The target was a DUF559 domain-containing protein from Pseudomonadota, and its sequence may represent a single domain: MTKEPTDFARQLRQRETHAEKLLWKRLRGGRLDGLKFRRQHPVGRYFADFACESARLIVELDGGVHDQDDTHLNDHVRQQEIEALGWFVLRFRNEQVTVALDTVLDAIRVQAQMAVTVSSHPPVG

The starting binder was a nanobody (VHH), numbered sequentially along its chain: QVQLQESGGGLVQAGGSLRLSCTASGRTDSINIMGWFRQAPGKDREFVAAIRWSGGRTDNAGSVKGRFTISRDNAKNTVYLQMNSLKPEDTAVYYCAALVLNPGPSGQTKIYWGQGTQVTVSS

In silico complex, binder last:
Amino acid sequence: MTKEPTDFARQLRQRETHAEKLLWKRLRGGRLDGLKFRRQHPVGRYFADFACESARLIVELDGGVHDQDDTHLNDHVRQQEIEALGWFVLRFRNEQVTVALDTVLDAIRVQAQMAVTVSSHPPVG
Amino acid sequence: QVQLQESGGGLVQAGGSLRLSCTASGRTDSINIMGWFRQAPGKDREFVAAIRWSGGRTDNAGSVKGRFTISRDNAKNTVYLQMNSLKPEDTAVYYCAALVLNPGPSGQTKIYWGQGTQVTVSS
Repeated sequence: MTKEPTDFARQLRQRETHAEKLLWKRLRGGRLDGLKFRRQHPVGRYFADFACESARLIVELDGGVHDQDDTHLNDHVRQQEIEALGWFVLRFRNEQVTVALDTVLDAIRVQAQMAVTVSSHPPVG
Repeated sequence: QVQLQESGGGLVQAGGSLRLSCTASGRTDSINIMGWFRQAPGKDREFVAAIRWSGGRTDNAGSVKGRFTISRDNAKNTVYLQMNSLKPEDTAVYYCAALVLNPGPSGQTKIYWGQGTQVTVSS
């Protein structure tokens, strides 16, 4: 059983998974307006933290300032590629989830409801 | 840096109507969605209605469909909630919200909240 580098990565992941666990507890089982979310959903070459296919909505949680200088460039490229595949991305910091979970859920609900209706009726003009 | 100011709350009898207003100021050109939430005593805050800033598409919670209409004054950064056929269970503090969906390199979703306006529906 190897513990050195995988244990460090596991400990970092455990801090980030606290926010993920809090959010998942509220999203699972269609608890947010019946929207079906999946965790670690494959999208292109990436895995989305949470994805709702009916709303074409991805929710990503970031570790805040701990996501070093390279986060800006990688997040931009990742988001553009995911959006090119037809998804809309909402990004939250982990502390938004831990401190203001209901606000995070409100934002997810609003975007998902509006996105679902758009996909069923293409615009005229 | 978005500030929201609600107005129009008050006391109304069941079956009546009321119109709420919310005016946004500050960095309003970054707002993607505006909407209304409400919170009754002892209950969680719940979604009421929202309008997308671009294109004007709207959505309403099922409990208020057919009774409440959200609209926008495109010149004034103001949204309205027209509440018709009011019921005692509509009694709540109504909060205006603005969503900024910033996809830039530091892109984070932010919600700005107003201070709330009380709506009381008596039987």

All structures and all gains or losses in binding were computational predictions, and none was tested by experiment.

The first variant combined A50->Q in the binder's CDR2 with L99->F and I111->L in CDR3, and it ranked worse than the starting design. Binder A50 had only grazed target V110 and M114, while L99 lay against A107 and V110, and I111 against T103 and A107, all on one target helix. The variant could not be placed reliably, so its new contacts were unknown. Larger side chains at 50 and 99 may have crowded the helix, but no single mutation could be blamed.

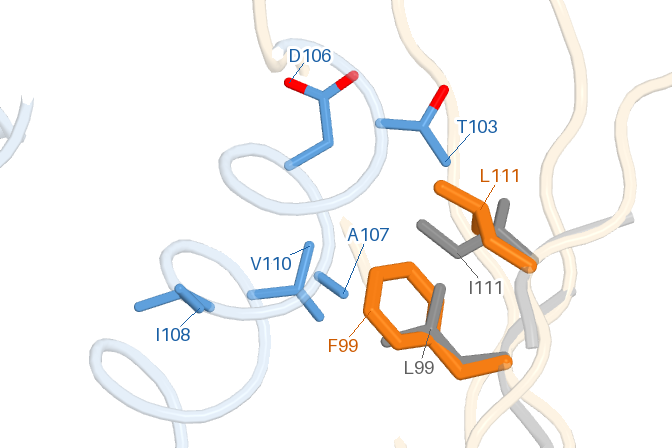
L99->F and I111->L overlaid on the earlier pose near target T103, D106, A107 and V110, with old side chains in gray, new ones in orange and target residues in blue. Here and below, any dashes link polar atoms that lie close in one sampled model; the discussion ignores those that don't recur across predictions.

I33->T in CDR1, with P105->A and I111->S in CDR3, also ranked worse, leaving the starting design as the current lead. Binder I33 had covered target V110 and M114, whereas P105 had only brushed target D75. No dependable complex emerged. Replacing two isoleucines with smaller hydroxyl-bearing residues plausibly removed nonpolar surface from the interface, and losing the proline may have loosened the loop.

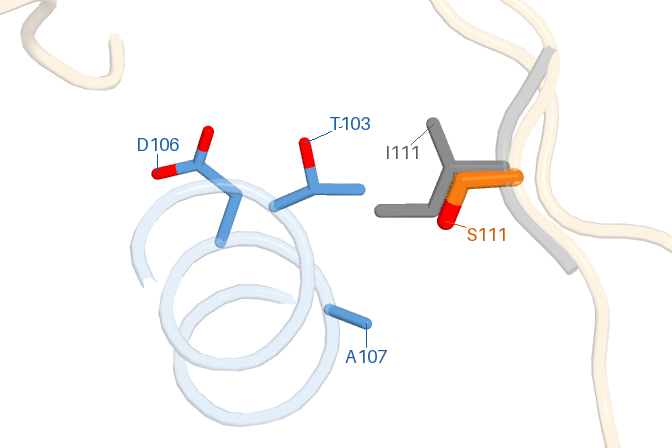
I111->S overlaid on the earlier pose, with target T103, D106 and A107.

A variant with three CDR3 mutations, S106->H, G107->L and I111->L, ranked better and became the current lead. Binder S106 had scarcely reached target H72, but the histidine lay against target D67 and hydrogen-bonded to R93. At binder position 107, the glycine's backbone hydrogen bond to target R91 gave way to leucine contacts with helical D75, H76 and Q79. Binder L111 kept target T103 and A107 and added D106, while binder L101 lost touch with target F88. The larger side chains at 106 and 107 probably filled unused space, although the gain belonged to the three mutations together.

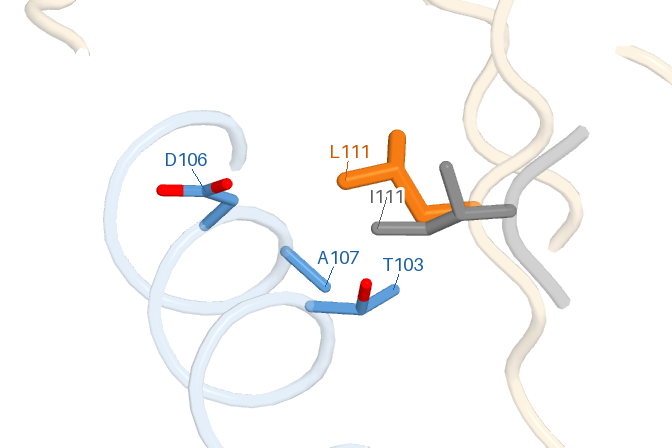
I111->L beside target T103, D106 and A107.

Combining D59->Q in CDR2 with P105->S and L111->Y produced a variant that ranked far worse than the current lead. Binder D59 had been at the margin of target Q113 and M114, and P105 at the margin of H72 and H76, but L111 had been seated on target T103, D106 and A107. The variant's placement was uncertain. Tyrosine may have been too large for the leucine's site, though either accompanying mutation could have contributed.

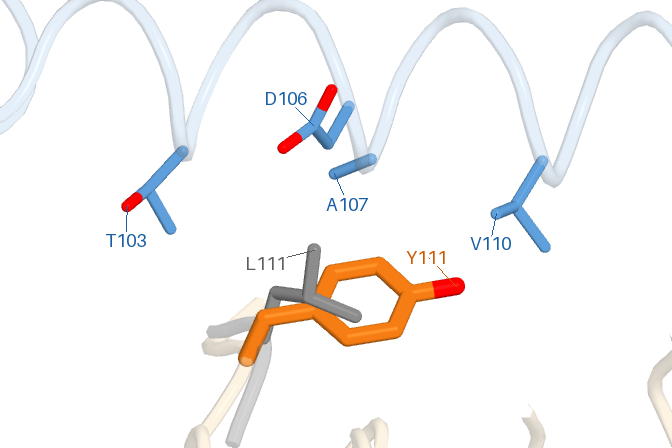
L111->Y with target T103, D106, A107 and V110.

On its own, N102->W in CDR3 ranked far worse. Binder N102 had made no persistent contact with the target, and the tryptophan variant gave no trustworthy binding mode. The contacts therefore did not explain the loss, and an effect on loop shape was only a possibility.

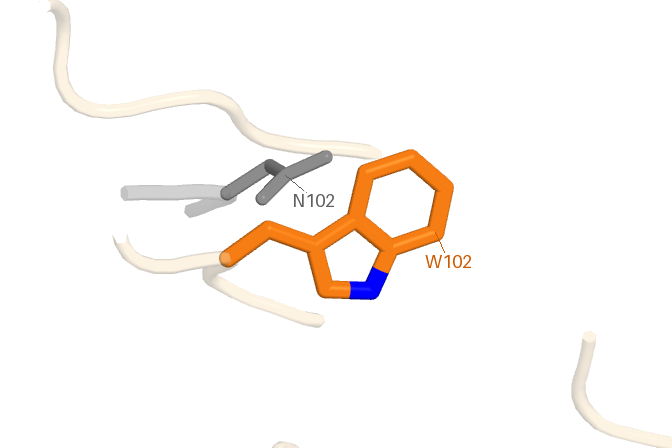
N102->W, with no target residue close enough to be drawn.

The pairing of R52->N in CDR2 with L99->F likewise ranked far worse. Binder R52 had rested against target M114, and L99 against A107 and V110, but neither replacement could be located with confidence. Asparagine lacks the long aliphatic stem with which arginine can cover a methionine. L99->F had now appeared in two poorer variants, which suggested, without isolating the effect, that a ring fitted badly against this helix.

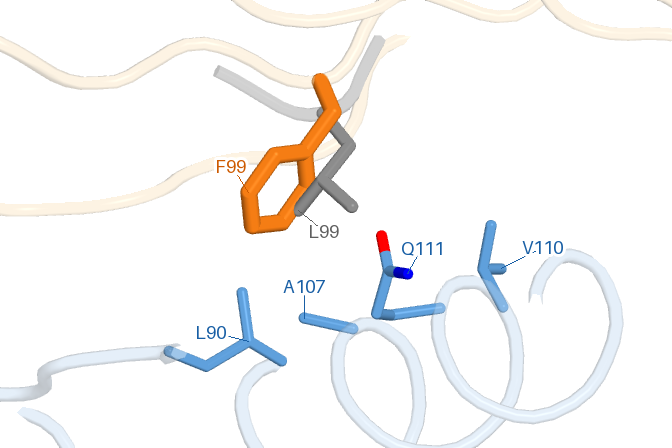
L99->F among target L90, A107, V110 and Q111.

Q108->T and L111->K, both in CDR3, together ranked far worse. Binder Q108 had lain along target R93 and Q96 and hydrogen-bonded to the latter, a reach that threonine would probably lack. Lysine at 111 put a charge where leucine had covered target T103, D106 and A107. A salt bridge to that aspartate might have seemed possible, but the prediction offered no settled arrangement to support one.

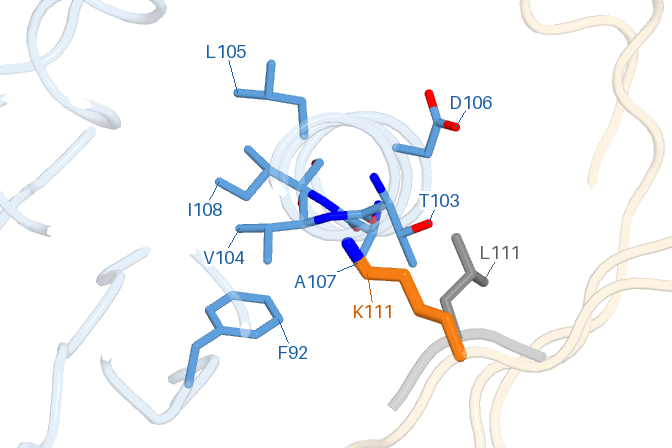
L111->K overlaid on the earlier pose, with target residues including F92, T103, D106 and A107.

The next variant carried G104->S, L107->Y and L111->V and ranked far worse. Binder G104 had no stable target contact, whereas the two leucines had engaged separate target helices, L107 at D75, H76 and Q79 and L111 at T103, D106 and A107. With no reliable complex to inspect, the cause remained open. Tyrosine may have overfilled one site, valine may have underfilled the other, or serine may have restricted a turn that relied on glycine.

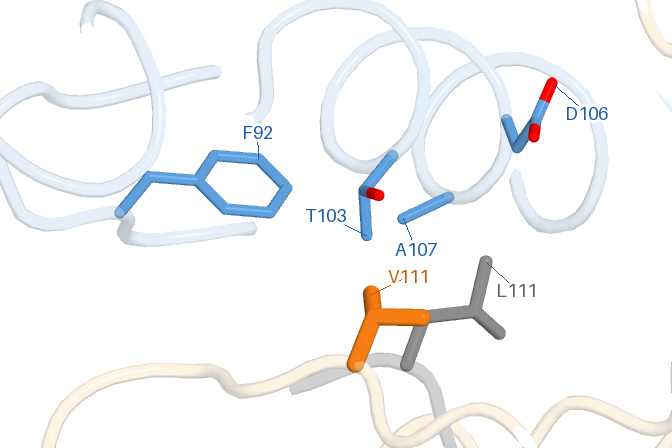
L111->V with target F92, T103, D106 and A107.

A single CDR3 mutation, T109->Q, was enough to make the design rank far worse. Binder T109 had sat against L90 and F92 on a target strand, paired backbone to backbone with R91, and formed further hydrogen bonds to the R91 backbone and to Q96. The glutamine variant had no well-defined position. Threonine's short, branched side chain favors an extended backbone and holds a hydroxyl close to it, and the longer glutamine probably could not reproduce that fit.

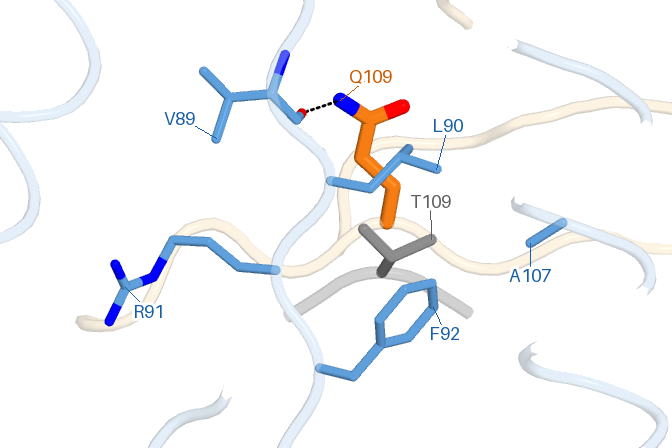
T109->Q beside target L90, R91, F92 and A107.

Three alanine mutations, I33->A, L99->A and G104->A, ranked far worse as a set. Binder I33 and L99 had between them covered target A107, V110 and M114, while G104 had made no lasting contact. The modelling did not settle on a complex. Shortening both aliphatic side chains would be expected to uncover the hydrophobic face of the helix, although the lost glycine may also have mattered.

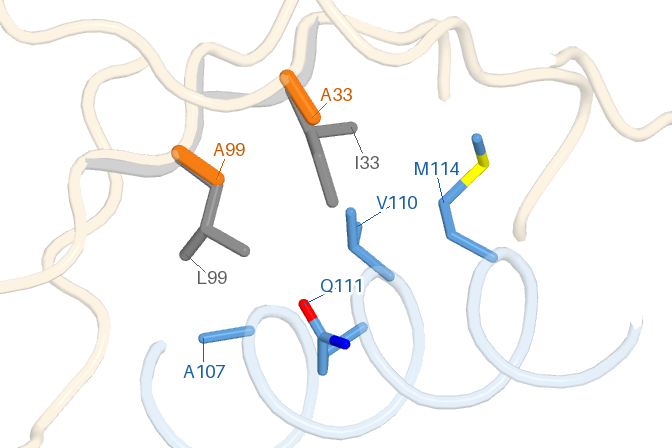
I33->A and L99->A overlaid on the earlier pose, with target A107, V110, Q111 and M114.

With A50->Y and P105->H, the design again ranked far worse. In the current lead, binder A50 touched target M114, and P105 lay only lightly against target H72 and H76. The new contacts could not be established. Both variants that enlarged position 50 had fared poorly, consistent with limited room beside the methionine, but each had carried other mutations.

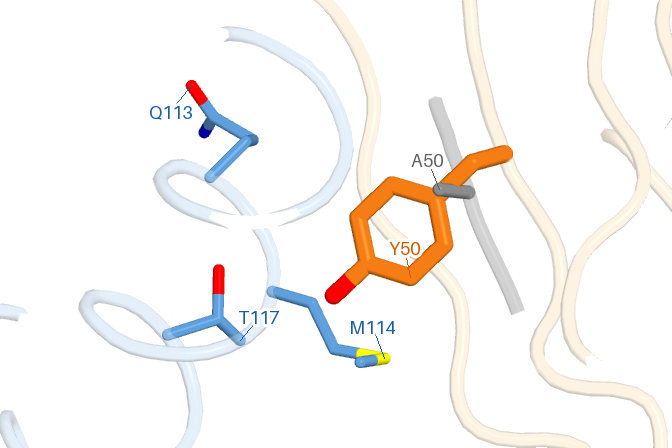
A50->Y near target Q113, M114 and T117.

T109->D, tested alone, ranked far worse. Binder T109 had engaged target L90, R91, F92 and Q96, and the aspartate variant yielded no credible placement. Aspartate is close to threonine in size, but it would bring a charge next to the target's leucine and phenylalanine and cannot donate a side-chain hydrogen bond to the R91 backbone. Together with the glutamine result, this implied that polarity alone was insufficient and that threonine's shape and hydroxyl mattered.

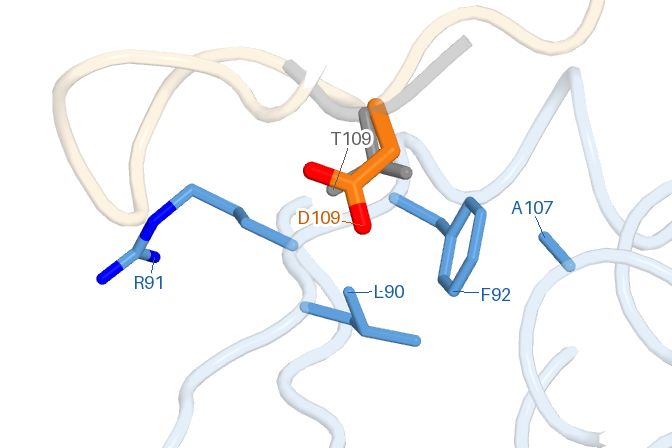
T109->D overlaid on the earlier pose, with target L90, R91, F92 and A107.

A variant bearing P105->F, Q108->N and L111->I ranked far worse, and the current lead was retained. Its contacts were unresolved. Asparagine kept the amide of binder Q108 but may have been too short to reach target Q96, and phenylalanine added bulk where proline had just skimmed target H72 and H76. Isoleucine at 111 restored the starting residue, which had already proved compatible with target T103 and A107, making it the least obvious cause.

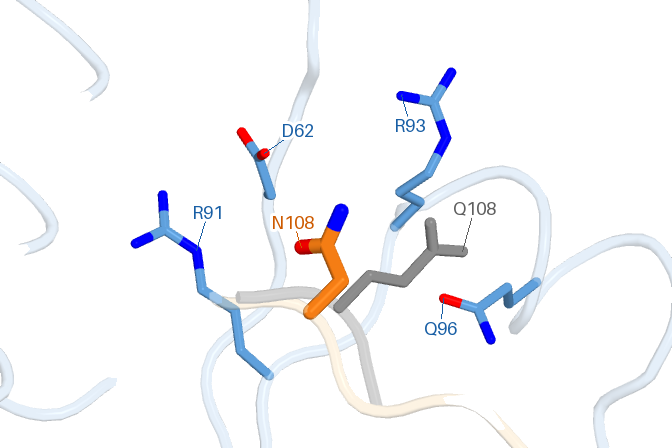
Q108->N with target D62, R91, R93 and Q96.

The single CDR2 mutation D59->N ranked far better and was carried forward. Binder D59 had made only glancing contact with target Q113 and M114, whereas asparagine hydrogen-bonded to both the backbone and the side chain of Q113. Binder L101 meanwhile lost its contact with target L90. The mutation preserved size while replacing a negative charge with an amide that can donate hydrogen bonds, which probably suited the end of the target helix. Glutamine had offered the same group earlier, but on a longer side chain and alongside two other mutations.

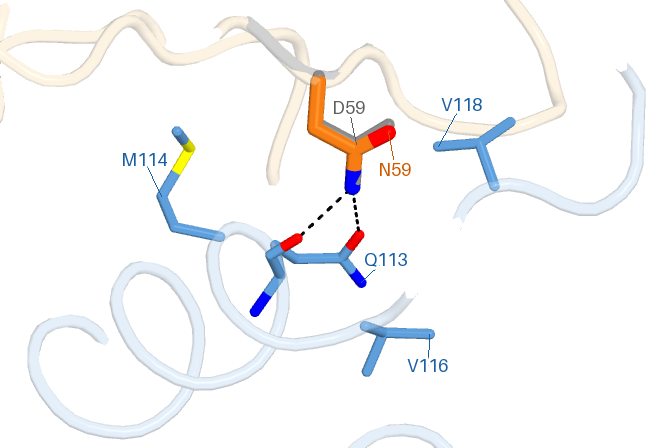
D59->N with target Q113, M114, V116 and V118.

Adding N102->W and K110->I to the new current lead gave a variant that ranked better and replaced it. Binder position 102 still had no steady target contact, and I110, like the lysine, only grazed target Q96. Elsewhere, binder R52 gained a hydrogen bond to target Q111, while binder I33 lost contact with that residue. Direct contacts at the mutated sites did not explain the gain. Because N102->W alone had ranked far worse, its effect may have depended on N59 or I110, or it may simply have been tolerated here.

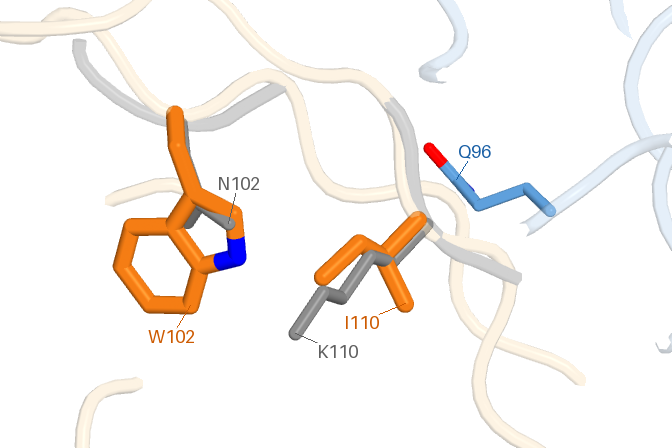
K110->I and N102->W, with target Q96.

This last variant was the best overall. It carried D59->N, N102->W, S106->H, G107->L, K110->I and I111->L, ranked far better than the starting design, and had a confidently predicted interface.

Its sequence was: QVQLQESGGGLVQAGGSLRLSCTASGRTDSINIMGWFRQAPGKDREFVAAIRWSGGRTNNAGSVKGRFTISRDNAKNTVYLQMNSLKPEDTAVYYCAALVLWPGPHLQTILYWGQGTQVTVSS

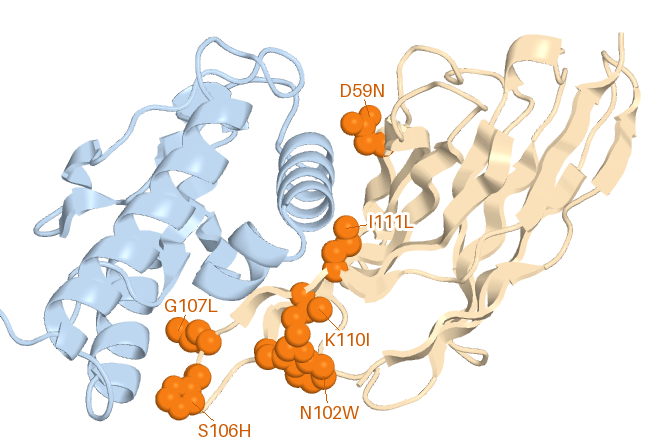
The final complex, with the target in pale blue, the binder in pale orange and the side chains that differ from the start as orange spheres.

Overall, the predictions favored a binder that covered the target helix from T103 to M114 with closely fitted, mostly nonpolar side chains. Binder I33, L99 and L111 supplied aliphatic surface, a small A50 lay beside target M114, and framework F37, F47 and W113 added aromatic contacts. Polar residues bordered this patch, with binder R45 forming a salt bridge to target D106, R52 bonding to Q111, and R57 to the backbone of M114 and A115, although the framework residues and R57 were never varied. The clearest individual gain came from a short, neutral amide at binder position 59, facing target Q113.

In CDR3, the predictions favored threonine at 109 against the target's L90 to F92 strand, glutamine at 108 reaching target Q96, and leucine at 107 against target D75, H76 and Q79. They argued directly against glutamine or aspartate at 109. Less certainly, because these mutations came in combinations, they disfavored bulk at 50, smaller residues at 33, a ring or alanine at 99, small, charged or aromatic residues at 111, and replacement of binder G104 or P105.